User: The target is a four-helix bundle copper-binding protein from Chitinophagaceae.

Target sequence: MITVTSHQTQACFEAWINCENLLVNLAEVKNTFSRKFSKIIDECAMICMGTFHAIKSYSPNISNLALLCVGICEECAELCEEQEEERFRECARICRDCSQKISELAYSSNS

Starting binder: MKKSLGPYSLEYVQAIFKASEERYERKLEEVKGKDPALYEILKAFHEEYREGYAFALELLREEQ

A model of the two together, with the target as the first chain:
């Protein structure tokens, strides 16, 4: 079994805070972003913090949360990459990095 | 190689969290009258979210 490392908790935290920062900035910039886009960023922030806590608490749900987190981070990254602005592209890189680093938790079977 | 949570100040992280809490509370109120089962799920997840935040604060304090 692969032990949880600080790299995985760091990646979840980075993704969380960057998604939350985008949401704050979206409220300040009156853009025509789709409701779907803002919902995905919000979901990404939530699942990243949930996965962060699951890793810290050695939750039996780590694998399931990590699997969901991978999928949501990848979808968030795809939508962010469609934007020309650098802050969204940076968020996309952070989300893909998070997905990569936690994927082994997603696929480490509990049974 | 062990990495820290990054160069984030406690004040910045707390401000981000405060904004997140306000948004989440509005989301809970929006759902409360429409979908009681979803409301309970989101409320329970919000408690997990707050515990994650408390852990992150602990790590940031240790990095100072």
């Amino acid at each position: 079994m692969i032990t949880v490392t600080s790299h995985q908790t760091q990646a979840c935290f980075e993704a969380w805070i960057n998604c939350e920062n985008l949401l704050v900035n979206l409220a300040e910039v009156k853009n025509t972003f789709s409701r779907k886009f803002s919902k995905i960023i919000d979901e990404c922030a939530m699942i990243c913090m949930g996965t962060f806590h699951a890793i810290k608490s050695y939750s039996p749900n780590i694998s399931n949360l990590a699997l969901l987190c991978v999928g949501i981070c990848e979808e968030c990254a795809e939508l962010c990459e469609e934007q020309e602005e650098e802050r969204f592209r940076e968020c996309a890189r952070i989300c893909r990095d998070c997905s990569q680093k936690i994927s082994e938790l997603a696929y480490s079977s509990n049974s | 190689m062990k990495k820290s949570l990054g160069p984030y100040s406690l004040e910045y992280v707390q401000a981000i969290f405060k904004a997140s809490e306000e948004r989440y509370e509005r989301k809970l109120e929006e759902v409360k009258g429409k979908d009681p089962a979803l409301y309970e799920i989101l409320k329970a997840f919000h408690e997990e979210y707050r515990e994650g935040y408390a852990f992150a604060l602990e790590l940031l304090r240790e990095e100072q």

All structures and binding outcomes here come from computed models of the complex, not from measurements. In the first round, what does valine in place of the binder's Arg23 do?

Reply: It is expected to make a weaker binder. Arg23, in helix 1, forms salt bridges with target Glu20 and Asp42 and rests against target Leu23. Valine cannot pair with those acids, which may explain the loss, though the variant cannot be placed reliably on the target.

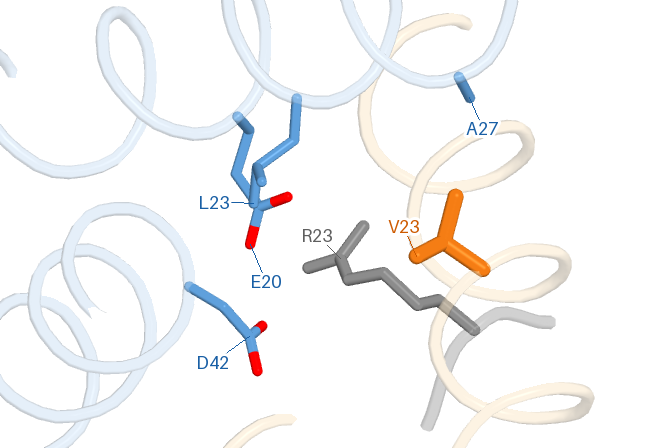
Valine (orange) in place of Arg23 (gray), with target Glu20, Leu23 and Asp42 in blue. The close-ups each come from a single predicted structure, whose polar contacts are dashed; the description keeps to bonds found in a majority of the models.

User: What about tyrosine in place of Glu48?

Reply: This is expected to be a stronger binder, and it becomes the parent sequence. Glu48, in helix 2, hydrogen-bonds to target His53. Tyrosine lies against target Gly50 and His53 and makes backbone-mediated hydrogen bonds with His53 and Ala54. Those contacts need not be the cause, since simply removing a negative charge may help.

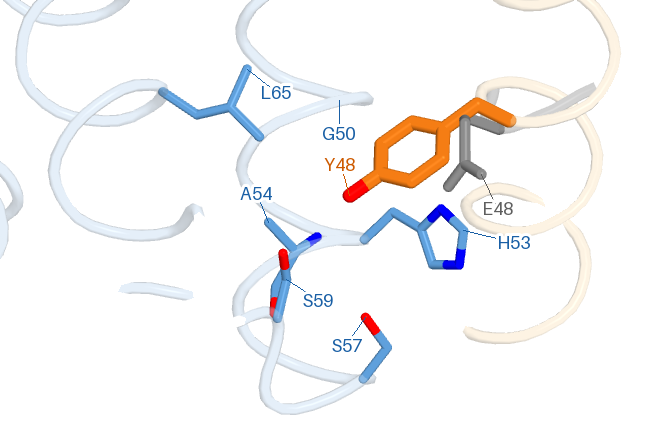
Tyrosine in place of Glu48, near target Gly50, His53 and Ala54.

User: Glutamate in place of Lys2?

Reply: Predicted binding is about the same, so the parent sequence stays. This loop lysine has no lasting contact, and glutamate only grazes target Ser6. Binder Ser4 loses its backbone hydrogen bond to target Gln10 at no evident cost.

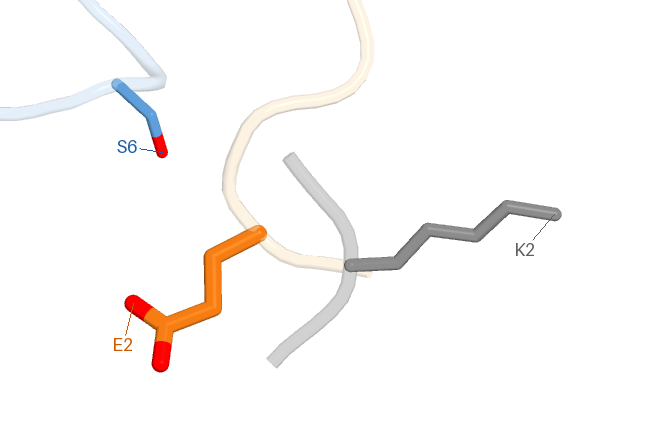
Glutamate in place of Lys2, near target Ser6, with the old binder overlaid on the new pose.

User: And arginine in place of Lys18?

Reply: No real change in binding is expected, and it is not kept. Neither side chain engages the target steadily from this helix 1 position.

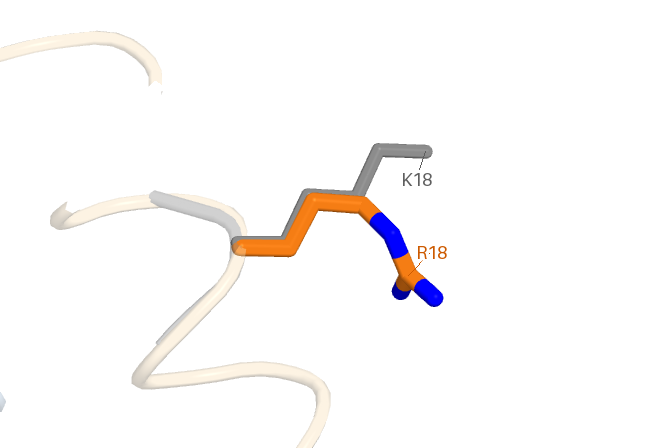
Arginine in place of Lys18, with no target residue close enough to show.

User: How about threonine in place of Ser4, alanine in place of Ser20 and glutamine in place of Tyr48?

Reply: Together they leave predicted binding level and are set aside. Thr4 and Ala20 give up hydrogen bonds to target Gln10 and Glu20, respectively, while Gln48 retains only packing against target His53. Tyrosine's extra contacts seem dispensable.

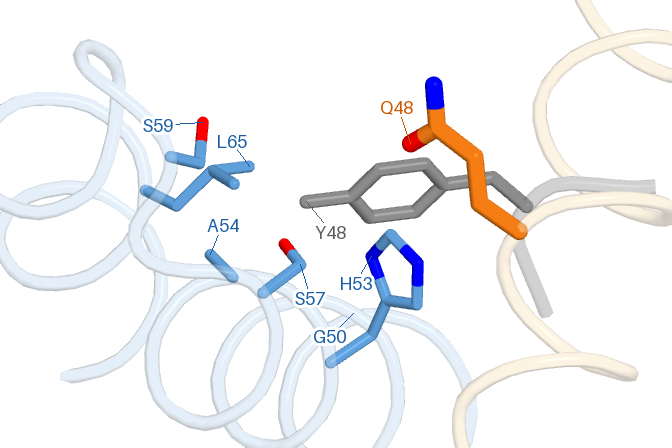
Glutamine in place of Tyr48, near target Gly50, His53 and Ala54.

User: Tyrosine in place of Phe55?

Reply: A comparable binder is expected, so Phe55 stays. Either ring reaches from helix 2 to target His53, Lys56 and Ser57, and the added hydroxyl brings no apparent benefit.

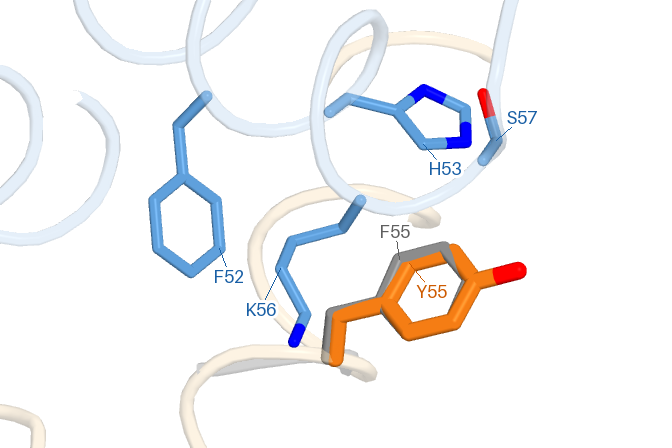
Tyrosine in place of Phe55, beside target His53, Lys56 and Ser57.

User: What does arginine in place of Glu51 do?

Reply: The variant is expected to be a weaker binder. Both residues lean on target His53 from helix 2, so the contacts do not explain it. Positive charge may be unwelcome here.

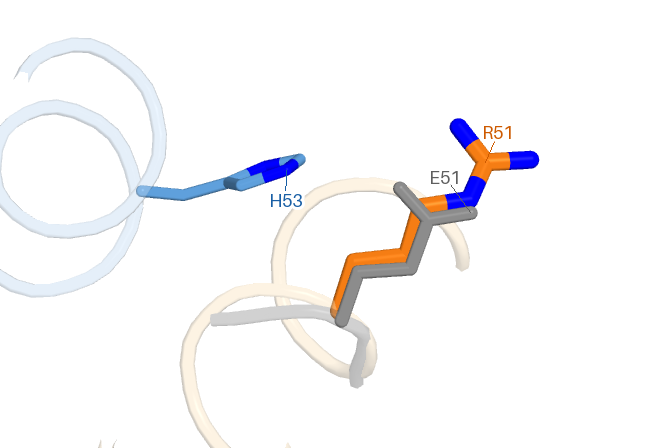
Arginine in place of Glu51, beside target His53.

User: Serine in place of Ile16?

Reply: A weaker binder is expected. Ile16, in helix 1, nestles against target Trp16, Ile17, Glu20 and Asn21, whereas serine merely brushes Ile17 and Glu20. A small polar group probably leaves this partly hydrophobic patch poorly covered.

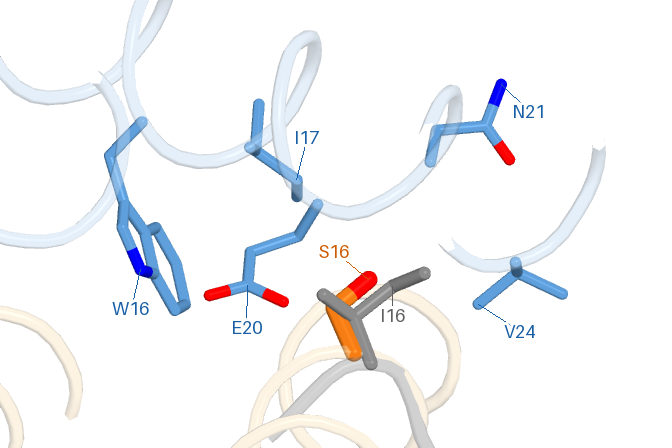
Serine in place of Ile16, facing target Trp16, Ile17, Glu20 and Asn21.

User: And methionine in place of Ala56?

Reply: That is expected to weaken binding. Alanine, in helix 2, sits against target Phe13 and Phe52, and methionine also reaches target Trp16 and Met49. However, binder Leu5 loses target Phe13, and binder Tyr24 loses target Met46, suggesting that the bulk disturbs packing elsewhere.

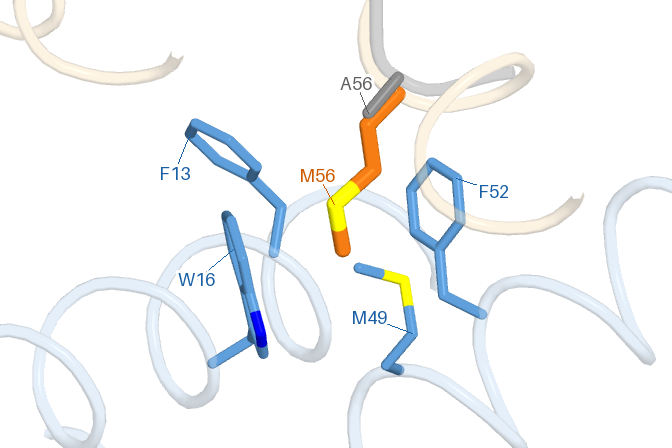
Methionine in place of Ala56, among target Phe13, Trp16, Met49 and Phe52.

User: Phenylalanine in place of Tyr53?

Reply: Predicted binding holds steady, and the parent sequence stands. Both rings meet target Trp16 from helix 2, so the hydroxyl appears unnecessary.

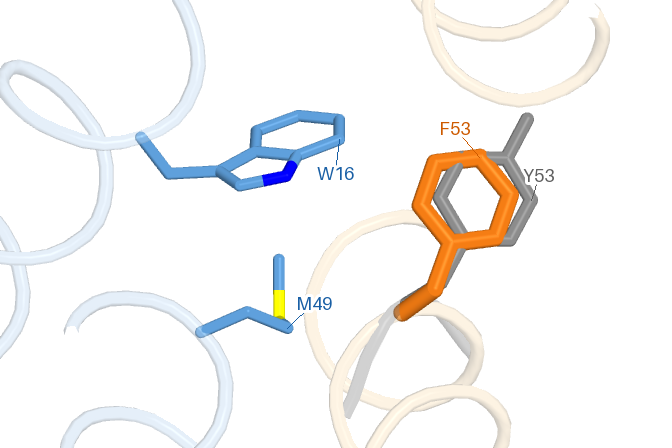
Phenylalanine in place of Tyr53, near target Trp16 and Met49.

User: What about a round with serine in place of Leu5, asparagine in place of Tyr48 and threonine in place of Gly52?

Reply: The combination is expected to be a weaker binder. Loop position 5 loses its hold on target Phe13, and Asn48 keeps only packing against target His53. In helix 2, Thr52 presses on target Trp16, Met49, Phe52 and His53, where glycine made little contact, and the pose shifts. Losing the hydrophobic leucine is a plausible cause, but this round cannot separate the replacements.

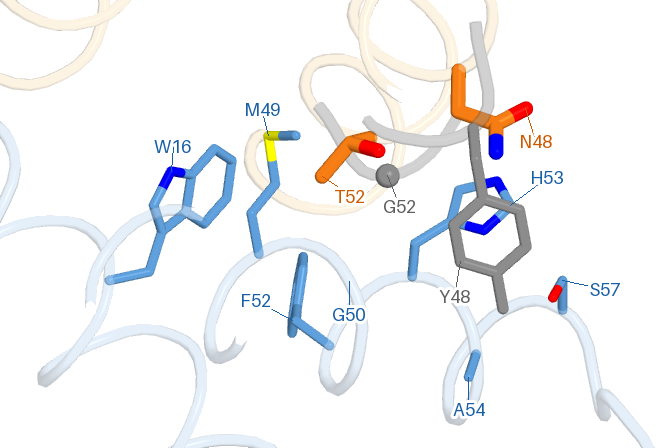
Asparagine in place of Tyr48 and threonine in place of Gly52, near target Trp16, Met49, Phe52 and His53.

User: Serine in place of Tyr48, alone?

Reply: It is expected to bind about as well, and Tyr48 stays. Serine gives up the ring's packing but hydrogen-bonds to target His53. With glutamine also tolerated, tyrosine's advantage over glutamate may lie in neutrality more than size.

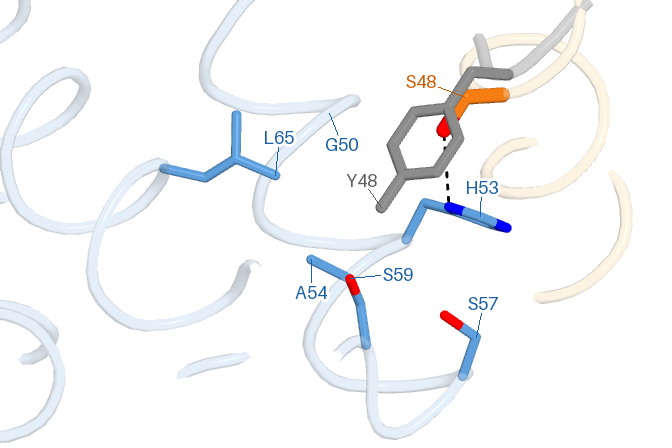
Serine in place of Tyr48, near target Gly50, His53 and Ala54.

User: Leucine in place of Phe45?

Reply: The prediction is a weaker binder. Phe45, in helix 2, rests on target Met46, while leucine finds no steady partner, perhaps because its reach is shorter.

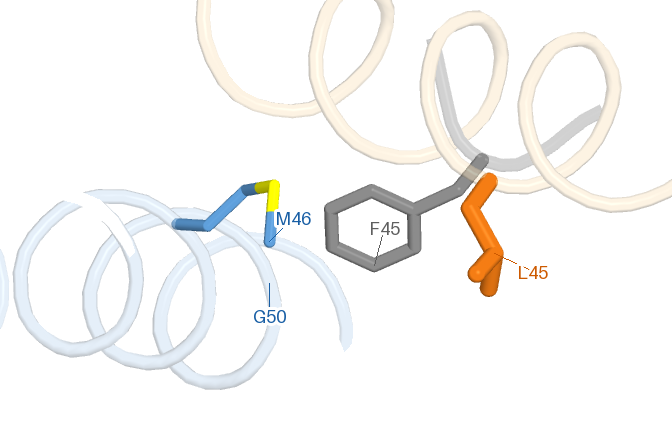
Leucine in place of Phe45, near target Met46 and Gly50.

User: How does asparagine in place of Leu5 fare?

Reply: Binding is expected to weaken. Leucine covers target Phe13, but asparagine only skims target Glu14, and binder Val13 loses that aromatic ring too. Like the serine variant at position 5, this suggests the loop needs a hydrophobic side chain here.

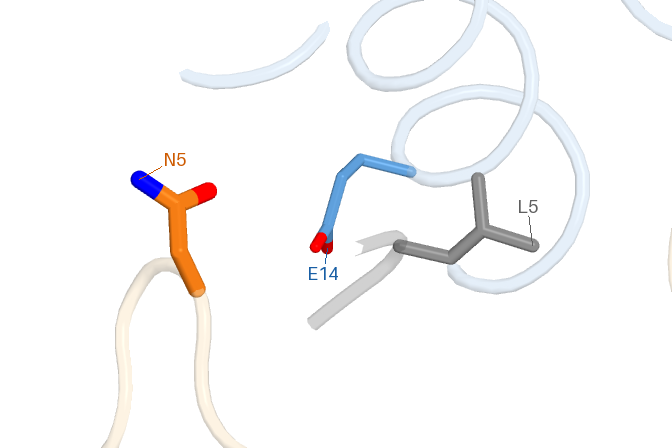
Asparagine in place of Leu5, near target Glu14, with the old binder overlaid on the new pose.

User: And aspartate in place of Ser4, valine in place of Gly52 and leucine in place of Phe55?

Reply: A stronger binder is expected, and all three enter the parent sequence. Asp4 keeps a backbone hydrogen bond to target Gln10 and adds a hydrogen bond to target Ser6, contact with Thr9 and a salt bridge to Lys56. Val52 fits against target Trp16, Met49 and His53, which glycine hardly engaged. Leu55 only grazes target His53 and Lys56, where the ring had packed.

The pose shifts, bringing binder Phe17 onto target Trp16 and Ile17, while binder Tyr8 and Tyr12 leave Ile17. The charge pairing and hydrophobic filling may both help, but no replacement can be credited alone.

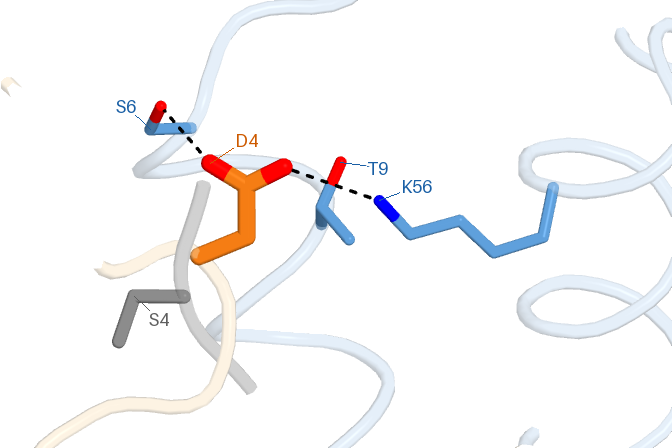
Aspartate in place of Ser4, near target Ser6, Thr9 and Lys56, with the old binder overlaid on the new pose.

User: What of leucine in place of Tyr8, alanine in place of Arg23 and methionine in place of Val52?

Reply: This is expected to be a weaker binder. In the loop, Leu8 keeps target Phe13 and Glu14 and adds Ile17. Ala23 loses the salt bridge to target Asp42 and contact with Leu23, Met52 misses target Trp16, and binder Tyr48 parts from target His53. Losing arginine fits the first round's result, though any of the three could contribute.

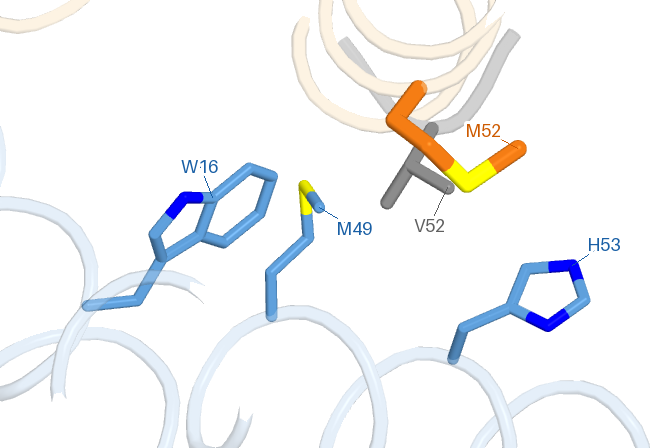
Methionine in place of Val52, near target Trp16, Met49 and His53.

User: Isoleucine in place of Leu59?

Reply: Expected binding is much the same, so Leu59 remains. Both similarly sized side chains lie against target Lys56 from helix 2.

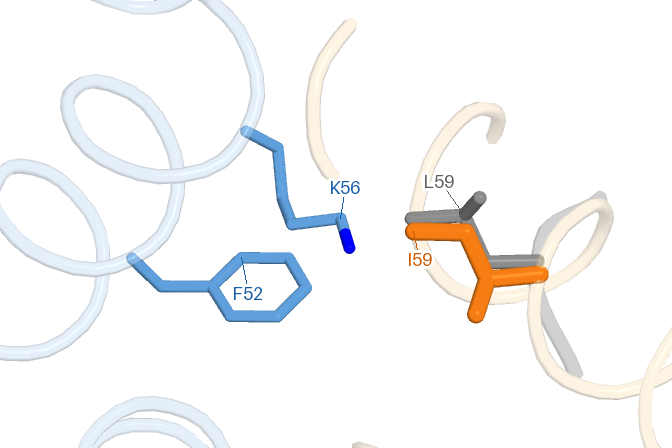
Isoleucine in place of Leu59, beside target Phe52 and Lys56.

User: Alanine in place of Tyr49?

Reply: The result is expected to be a stronger binder and becomes the parent sequence. Tyr49, in helix 2, contacts target Met46 and Met49, while alanine keeps only Met49. The contacts do not account for the gain, though a smaller residue might ease crowding.

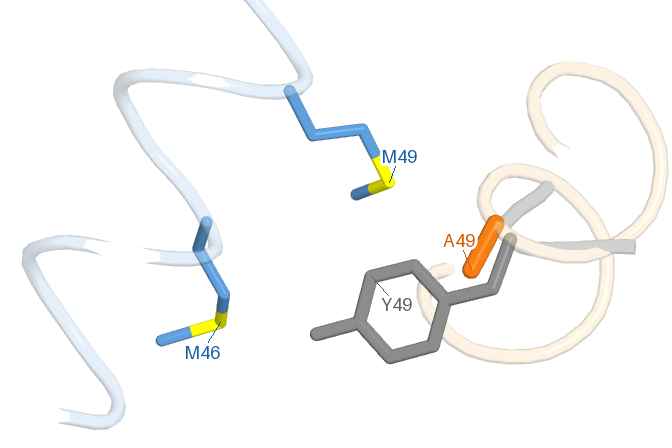
Alanine in place of Tyr49, near target Met46 and Met49.

User: How about glutamate in place of Lys2, valine in place of Ser20 and glutamine in place of Phe45?

Reply: Together they are expected to make a weaker binder. Glu2 contacts target Ser6 more fully, and Gln45 brushes target Met46, which Phe45 no longer steadily touches. Val20 trades a hydrogen bond to target Glu20 for packing, while binder Ile16 loses that residue. A nonpolar group against the acid may be costly, but its effect is not isolated.

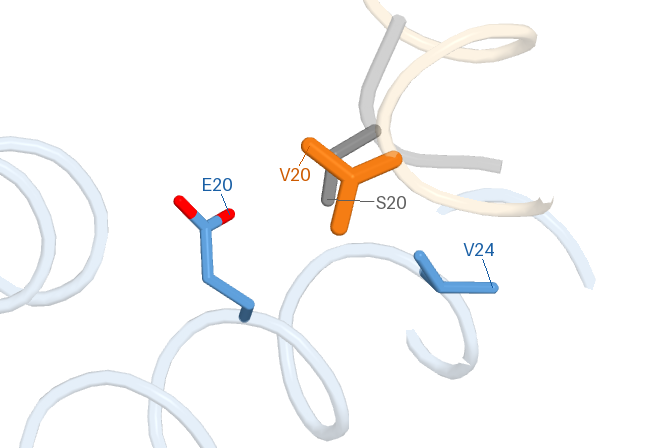
Valine in place of Ser20, near target Glu20 and Val24.

User: Which design comes out best?

Reply: The one carrying Asp4, Tyr48, Ala49, Val52 and Leu55. It is expected to be a far stronger binder than the starting design, and its interface is modelled with confidence.

Best sequence: MKKDLGPYSLEYVQAIFKASEERYERKLEEVKGKDPALYEILKAFHEYAREVYALALELLREEQ

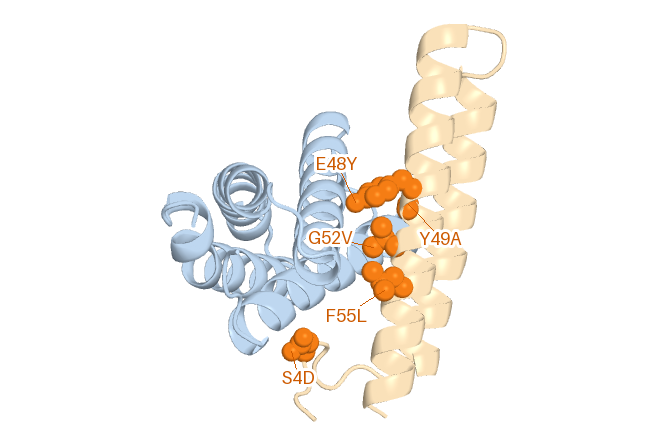
The final complex, with the target pale blue, the binder pale orange and side chains that differ from the start as orange spheres.

User: What does this target want from a binder?

Reply: The predictions favor hydrophobic cover over target Phe13, Trp16, Ile17, Met49 and Phe52. The binder supplies it through Leu5 and Tyr8 in the loop, Val13 and Phe17 in helix 1, and Val52 and Tyr53 in helix 2. Ile16 adds packing alongside, while positions 49 and 56 do better with alanine than with the larger residues tried.

Around that patch, the favored design pairs binder Arg23 and Lys27 with target Asp42, binder Asp4 with target Lys56, and binder Ser20 with target Glu20. Position 48 seems to want a neutral side chain beside target His53. Support for Asp4 and Val52 comes only from combined replacements, and Lys27 is never varied.

The predictions argue against polar residues at binder positions 5 and 16, removing Arg23, leucine at 45, arginine at 51, and bulk at 49 or 56, even where that bulk touches more of the target.